Researcher: The target is the purine-binding chemotaxis protein CheW from Bacillota: MSENQLVVFRLGGEEYGIDILVVKEIIRYRKTVKLPECPDFVEGIINYRDSIVPILDLNKRFKLGGKETGDSTRVIIVGIGGLNGRQVGFMVDEVEEVLRLDEACIEEPPETVASSMDRQFIRGVGKLEGRLIIILDIEKVLSETEKAHLQEISE

The starting minibinder is: NEEKKEFYIRYKKFFMATYRLLRLKVEDMDEEEFKKYAIKAYKRLIKTVTNEKVKKFYKYILEEVKKSDDMEDFLEKLLELMEEFLKEN

Modelled complex:
Amino acid sequence: MSENQLVVFRLGGEEYGIDILVVKEIIRYRKTVKLPECPDFVEGIINYRDSIVPILDLNKRFKLGGKETGDSTRVIIVGIGGLNGRQVGFMVDEVEEVLRLDEACIEEPPETVASSMDRQFIRGVGKLEGRLIIILDIEKVLSETEKAHLQEISE
Amino acid sequence: NEEKKEFYIRYKKFFMATYRLLRLKVEDMDEEEFKKYAIKAYKRLIKTVTNEKVKKFYKYILEEVKKSDDMEDFLEKLLELMEEFLKEN
């Protein structure tokens, strides 16, 4: 019921949401330390509160085209269960708001959305006052291989 | 009890995420723009919240932001109010 509390952010002009319960922090983008031989969506790493946190460019992860970082660029620090409690940062174009959606406002993703993104990433689509919010399943944004690689980096 | 613990954990995260985002937004907007943003945000939160105690709290916050002339003072007060509310549950 109240698990539909979301952080809403933008990627490529569209709105996306993730469950508030996985969110640890929302910070401004900071220049990362680049890593060789990582997938292109790995922006780099930062030192955050004495931990090494890999930063993922979600525009690249979802193949939404290039976007340069700007003053609105934010990083959402999340905890992913498959990373043994370790943190990952999602680099996004802008964070819009924190809100709640009624379950009745959340639908299965339409075929066009499911075709354009890996449907594993998507928990549903929320409707709010003429807005469509693509709700991500954060545990599935990364494959098990990718999770293992990021865990190695964070060591 | 388990329901109070779950309420505390859930709303603590939501309040703190809201507060952190407001702290980021206040630096990106002039005072008038931020005030309008915050008012709009709390109006939406009031419209969608299901818990009556939280709804009354959001209505109180909405009135506080409307009457405040200094958004930094509002944000300092907001953090204190959120902590006090969570203690009362």

Modeller: All structures and binding effects here are computed predictions, not experimental measurements.

Researcher: The first step is R20Q in the binder's first helix, where the arginine lies against the target's E25 and forms a salt bridge. What happens?

Modeller: Predicted affinity rises, making this the running best. Glutamine still rests against E25 and now hydrogen-bonds to the backbone of the target's I26. An exposed strand edge may reward a well-placed amide more than a flexible charge pair.

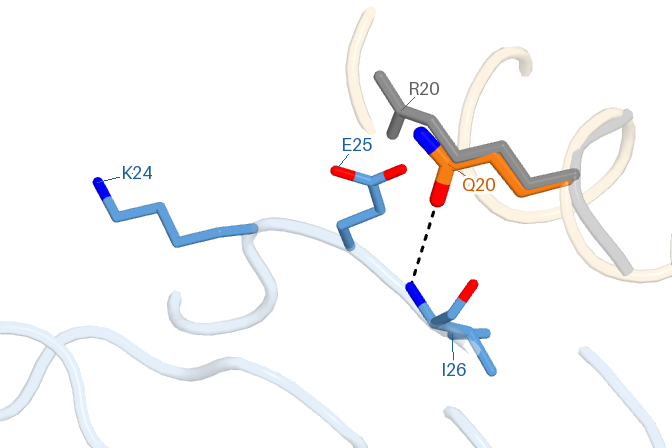
R20Q beside the target's K24, E25 and I26, with the old side chain gray, the new one orange and target residues blue. These views use one predicted model apiece and draw its polar contacts as dashes; the discussion ignores those that don't recur across predictions.

Researcher: Next come F14Q and K66E. The binder's F14 sits against the target's Q5, I20, V98 and L99, while K66, in the third helix, has no lasting contact.

Modeller: Predicted affinity falls, so neither is kept. Q14 hydrogen-bonds to Q5 and still touches I20, but leaves V98 and L99, and the binder's A17 also loses V98. E66 stays clear of the target. Uncompensated loss of nonpolar contact could be responsible, though the mutations are not separated.

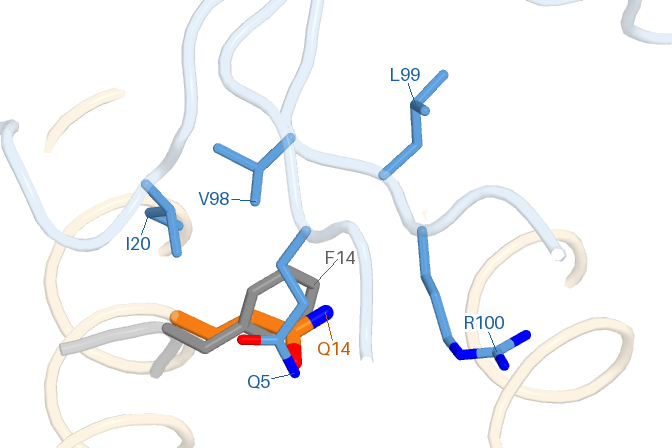
F14Q with the target's Q5, I20, V98, L99 and R100.

Researcher: What about replacing that same ring with an acid, F14E?

Modeller: Predicted affinity holds about level, and the running best stands. Glutamate gives up the nonpolar contacts but hydrogen-bonds to the target's Q5 and forms a salt bridge with its R100. Neighbouring contacts shift too, and the gains may roughly offset the losses.

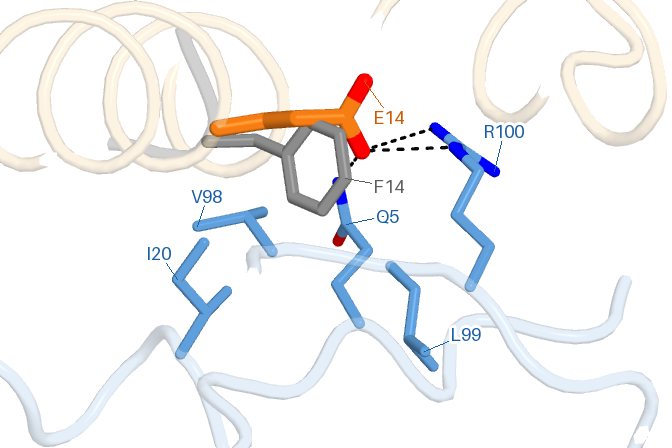
F14E with the target's Q5, I20, V98, L99 and R100.

Researcher: The binder's L21 nestles against the target's V95, E97 and V98. How does L21W fare?

Modeller: Predicted affinity falls steeply, and the mutation is dropped. No reliable bound arrangement emerges, so there are no new contacts to read. Tryptophan is probably too bulky for the space leucine fills.

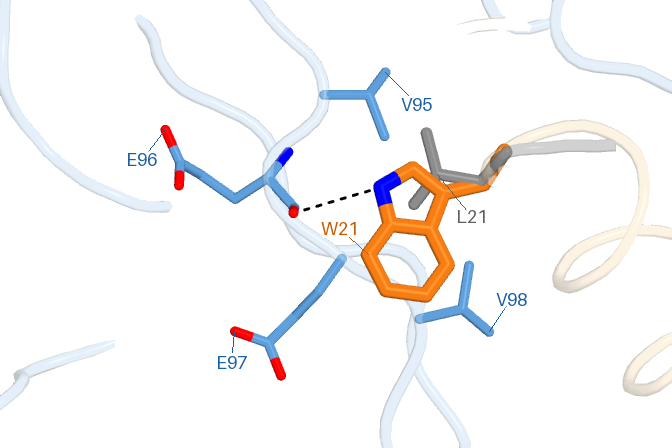
L21W with the target's V95, E96, E97 and V98.

Researcher: Now T18H with A41S. The binder's T18 only grazes the target's V98, and A41, in the second helix, has no stable contact.

Modeller: Together they raise predicted affinity and join R20Q in the running best. H18 settles against V98, while S41 makes no lasting target contact. The binder's A17 loses V98, and its K47 loses a salt bridge to the target's E129. The larger histidine may cover V98 better, but neither mutation can be credited alone.

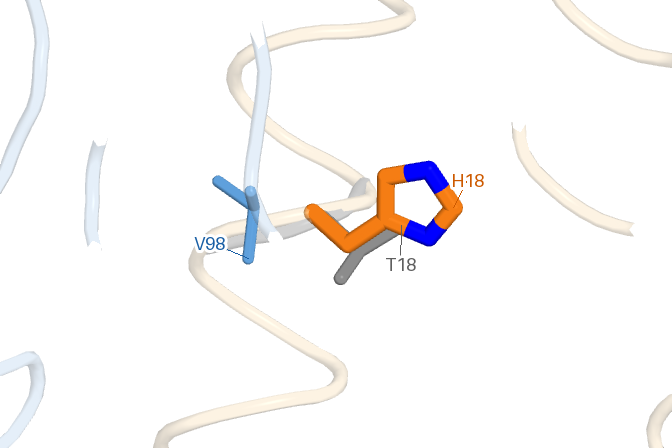
T18H beside the target's V98.

Researcher: Suppose F14E is now paired with K47R. The binder's F14 currently touches the target's Q5, V98 and L99, and K47 has no steady partner.

Modeller: Predicted affinity falls, and the pair is set aside. E14 again engages Q5 and R100, and R47 pairs with the target's E129, but the binder's T48 loses its backbone hydrogen bond to R100. That bond was also lost when F14E made little difference, so the contacts do not fully explain this result.

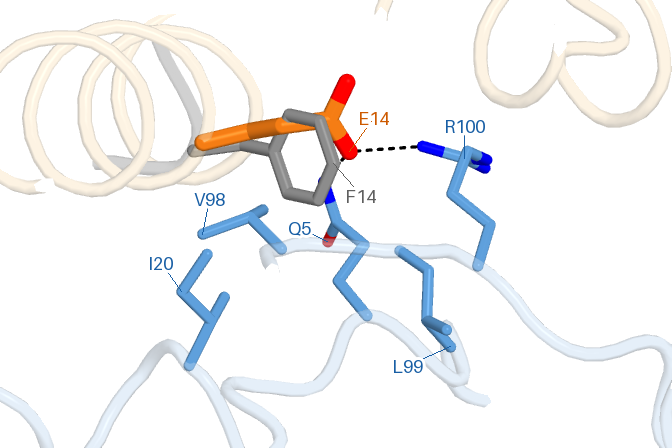
F14E with the target's Q5, I20, V98, L99 and R100.

Researcher: Then R10M and R44V. The binder's R10 lies against the target's E3 and Q5. Its R44 lies along E97, L99 and L128, forming salt bridges with E97 and E129, near the like charge of R131.

Modeller: There is a large fall in predicted affinity, so both are discarded. M10 keeps only E3, and V44 just brushes E97 and L99. Losing R44's reach and charge seems the likelier cause, although R10M may contribute.

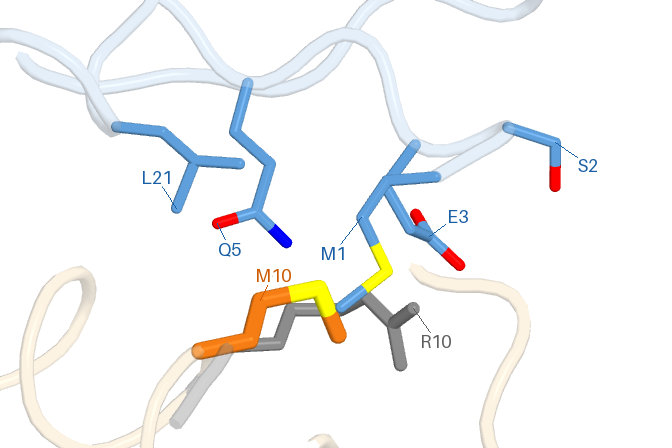
R10M with the target's M1, S2, E3, Q5 and L21.

Researcher: What does K47R do alone, given that the lysine has no steady partner?

Modeller: Predicted affinity is essentially unchanged, so lysine stays. Arginine forms the salt bridge with the target's E129, but that residue already pairs with the binder's R44, and another partner may add little.

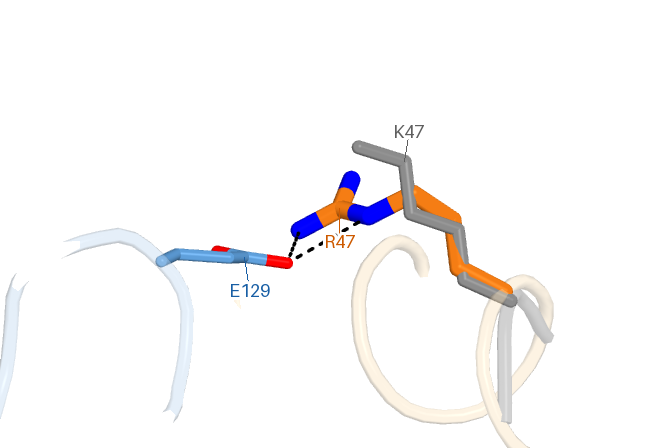
K47R beside the target's E129.

Researcher: Consider Y11H with Y37K. The binder's Y11 skims the target's E3 and Q5, and Y37 hydrogen-bonds to the backbone of its E96.

Modeller: Predicted affinity falls sharply, and neither goes forward. Both new residues lack steady target contacts. The binder's K25 picks up the E96 backbone but loses its salt bridge to the target's E94, and H18 leaves V98. The tyrosines may support this stretch of interface, though their roles cannot be told apart.

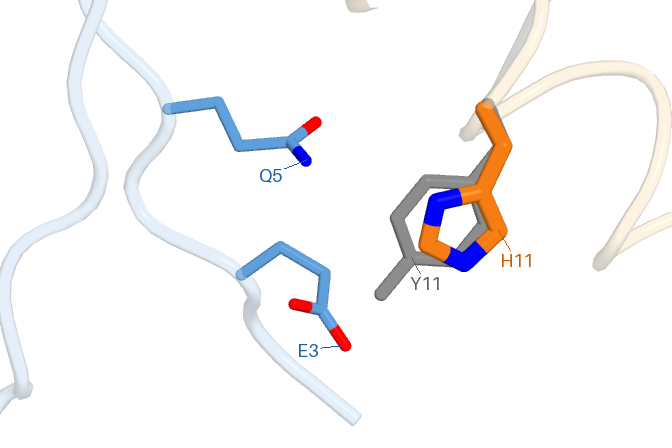
Y11H with the target's E3 and Q5.

Researcher: How about L21R with R44M? The binder's L21 touches the target's V95 and E97, and R44 has its salt bridges to E97 and E129.

Modeller: The running best stays, because predicted affinity falls a long way. The model finds no dependable placement for the binder. Putting a charge in leucine's snug site could be costly, as could removing one from between the target's glutamates.

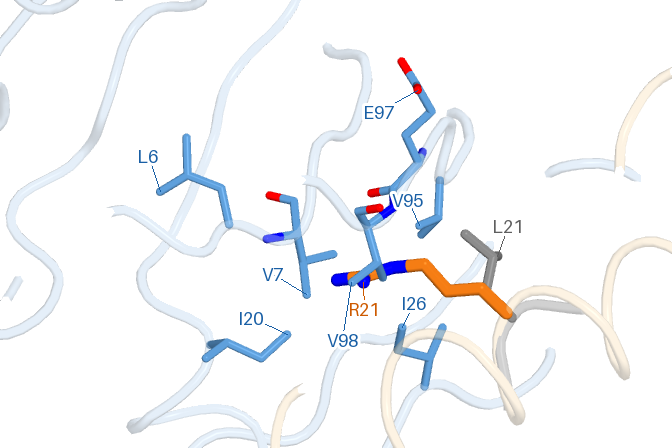
L21R, laid onto the earlier design's pose, with the target's L6, V7, I20, I26, V95, E97 and V98.

Researcher: T50W changes a binder loop residue that lightly touches the target's E3 and R100. What follows?

Modeller: Predicted affinity falls, so threonine remains. Tryptophan lies against the target's M1 and E3 and hydrogen-bonds to E3. These added contacts do not explain the fall, though a chain end is often mobile and may offer little grip.

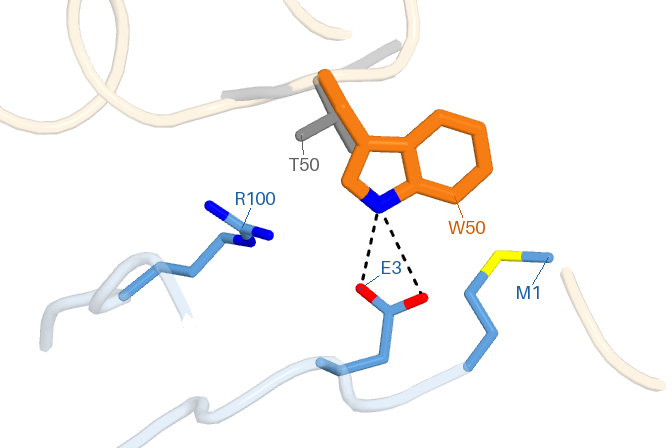
T50W with the target's M1, E3 and R100.

Researcher: And T48K? The binder's threonine makes a backbone hydrogen bond to the target's R100.

Modeller: That brings a steep fall in predicted affinity and is not kept. The backbone bond survives and K48 reaches the target's L128, but the binder's R44 loses both L99 and L128. The long lysine may be crowding R44 out of its seat.

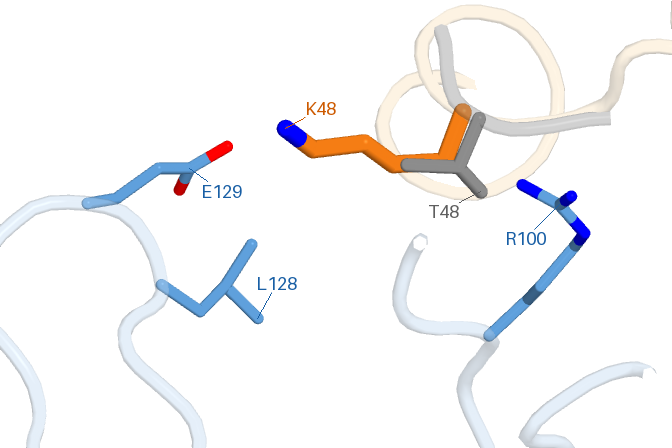
T48K with the target's R100, L128 and E129.

Researcher: Take K13A with V49T. The binder's K13 touches the target's L21, hydrogen-bonds to the V23 backbone and sits near the like charge of K24. Its V49, in a loop, has no lasting contact.

Modeller: Predicted affinity hardly moves, leaving the running best in place. A13 only grazes the target's I20 and L21, and T49 brushes R100. K13 looks dispensable, perhaps because repulsion from K24 offsets its hydrogen bond, though V49T could mask a loss.

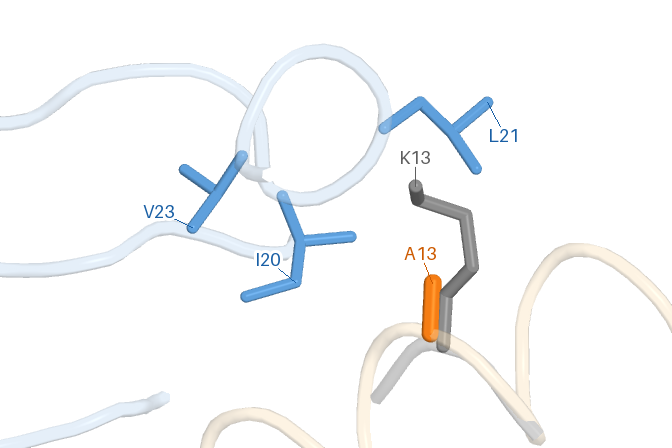
K13A with the target's I20, L21 and V23.

Researcher: What of F14W and D28L? The binder's F14 rests on the target's Q5, V98 and L99, and D28 forms salt bridges with its R28 and R74.

Modeller: Predicted affinity falls heavily, and both are dropped. The bound arrangement is too uncertain to describe. Leucine cannot pair with the arginines, and tryptophan may overfill its site; either or both could be responsible.

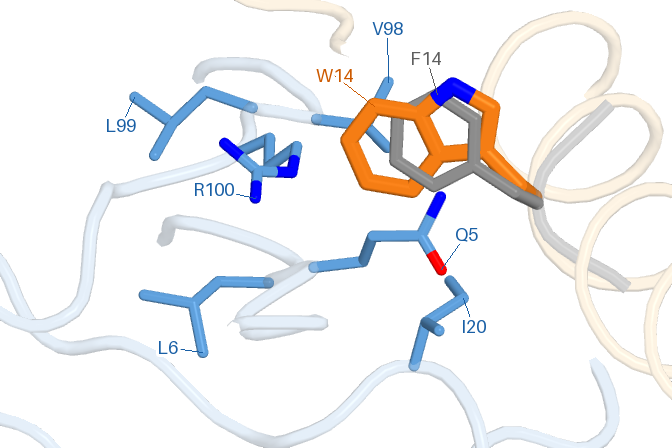
F14W with the target's Q5, L6, I20, V98, L99 and R100.

Researcher: The binder's K25 forms a salt bridge with the target's E94 and a hydrogen bond to the V95 backbone. What does K25Y do?

Modeller: It causes a large fall in predicted affinity, so lysine is retained. Tyrosine keeps the bond to V95 but cannot form the salt bridge, which suggests that positive charge beside E94 matters.

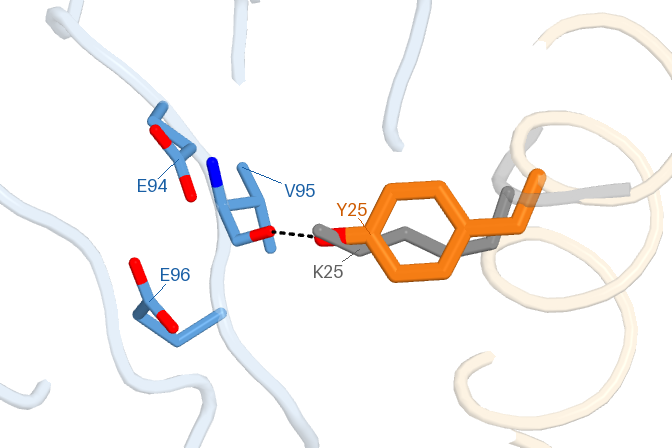
K25Y with the target's E94, V95 and E96.

Researcher: And L24E? The binder's leucine lies against the target's I26 and R28, with a backbone hydrogen bond to R28.

Modeller: Predicted affinity falls far, and leucine stays. Glutamate gains a salt bridge with the target's R74 but loses the I26 and R28 contacts, and the binder's E27 loses its salt bridge to R28. The new charge pair apparently cannot replace nonpolar cover over I26.

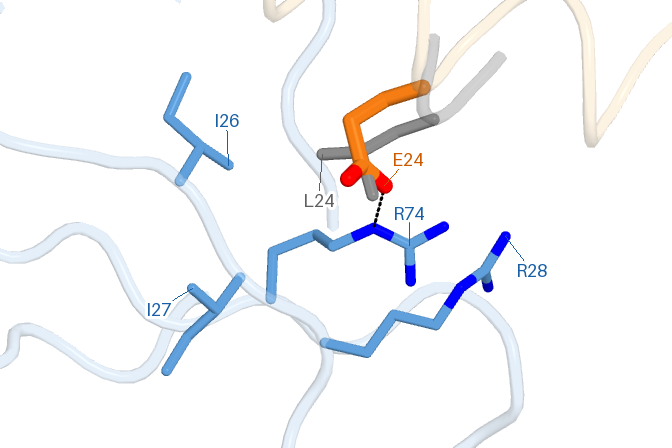
L24E with the target's I26, I27, R28 and R74.

Researcher: Which design is best overall?

Modeller: The one carrying T18H, R20Q and A41S. Its predicted affinity is far above that of the start, and its interface is modelled with confidence: NEEKKEFYIRYKKFFMAHYQLLRLKVEDMDEEEFKKYAIKSYKRLIKTVTNEKVKKFYKYILEEVKKSDDMEDFLEKLLELMEEFLKEN

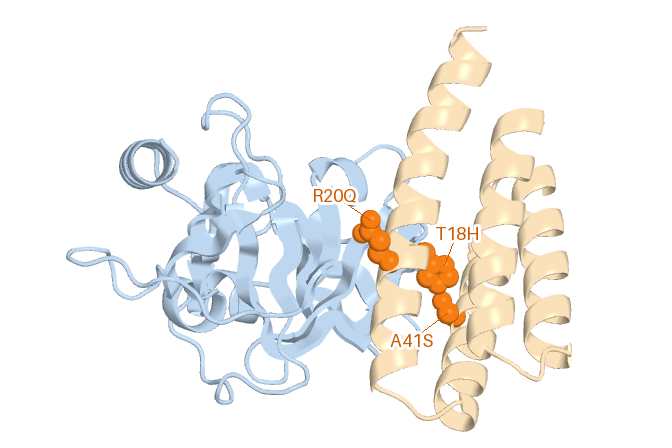
The final complex, with the target pale blue, the binder pale orange and side chains that differ from the start as orange spheres.

Researcher: What does this target want from a binder?

Modeller: The predictions favor a helix laid along the target's strands, with leucine-sized nonpolar side chains at binder positions 21 and 24, against the target's V95 and I26. They favor glutamine at 20 for the I26 backbone and lysine at 25 for E94. On evidence from paired mutations only, they also favor H18 over V98 together with S41, arginine at 44 between E97 and E129, Y37 at the E96 backbone, and aspartate at 28 facing R28 and R74. Phenylalanine is the safer choice at 14, while positions 13 and 47 appear more forgiving.

They disfavor extra bulk at 21, a long basic residue at 48, tryptophan at 50, an acid at 24 and loss of the charge at 25. An added salt bridge does not by itself raise predicted affinity, particularly when it comes at the expense of close nonpolar contact.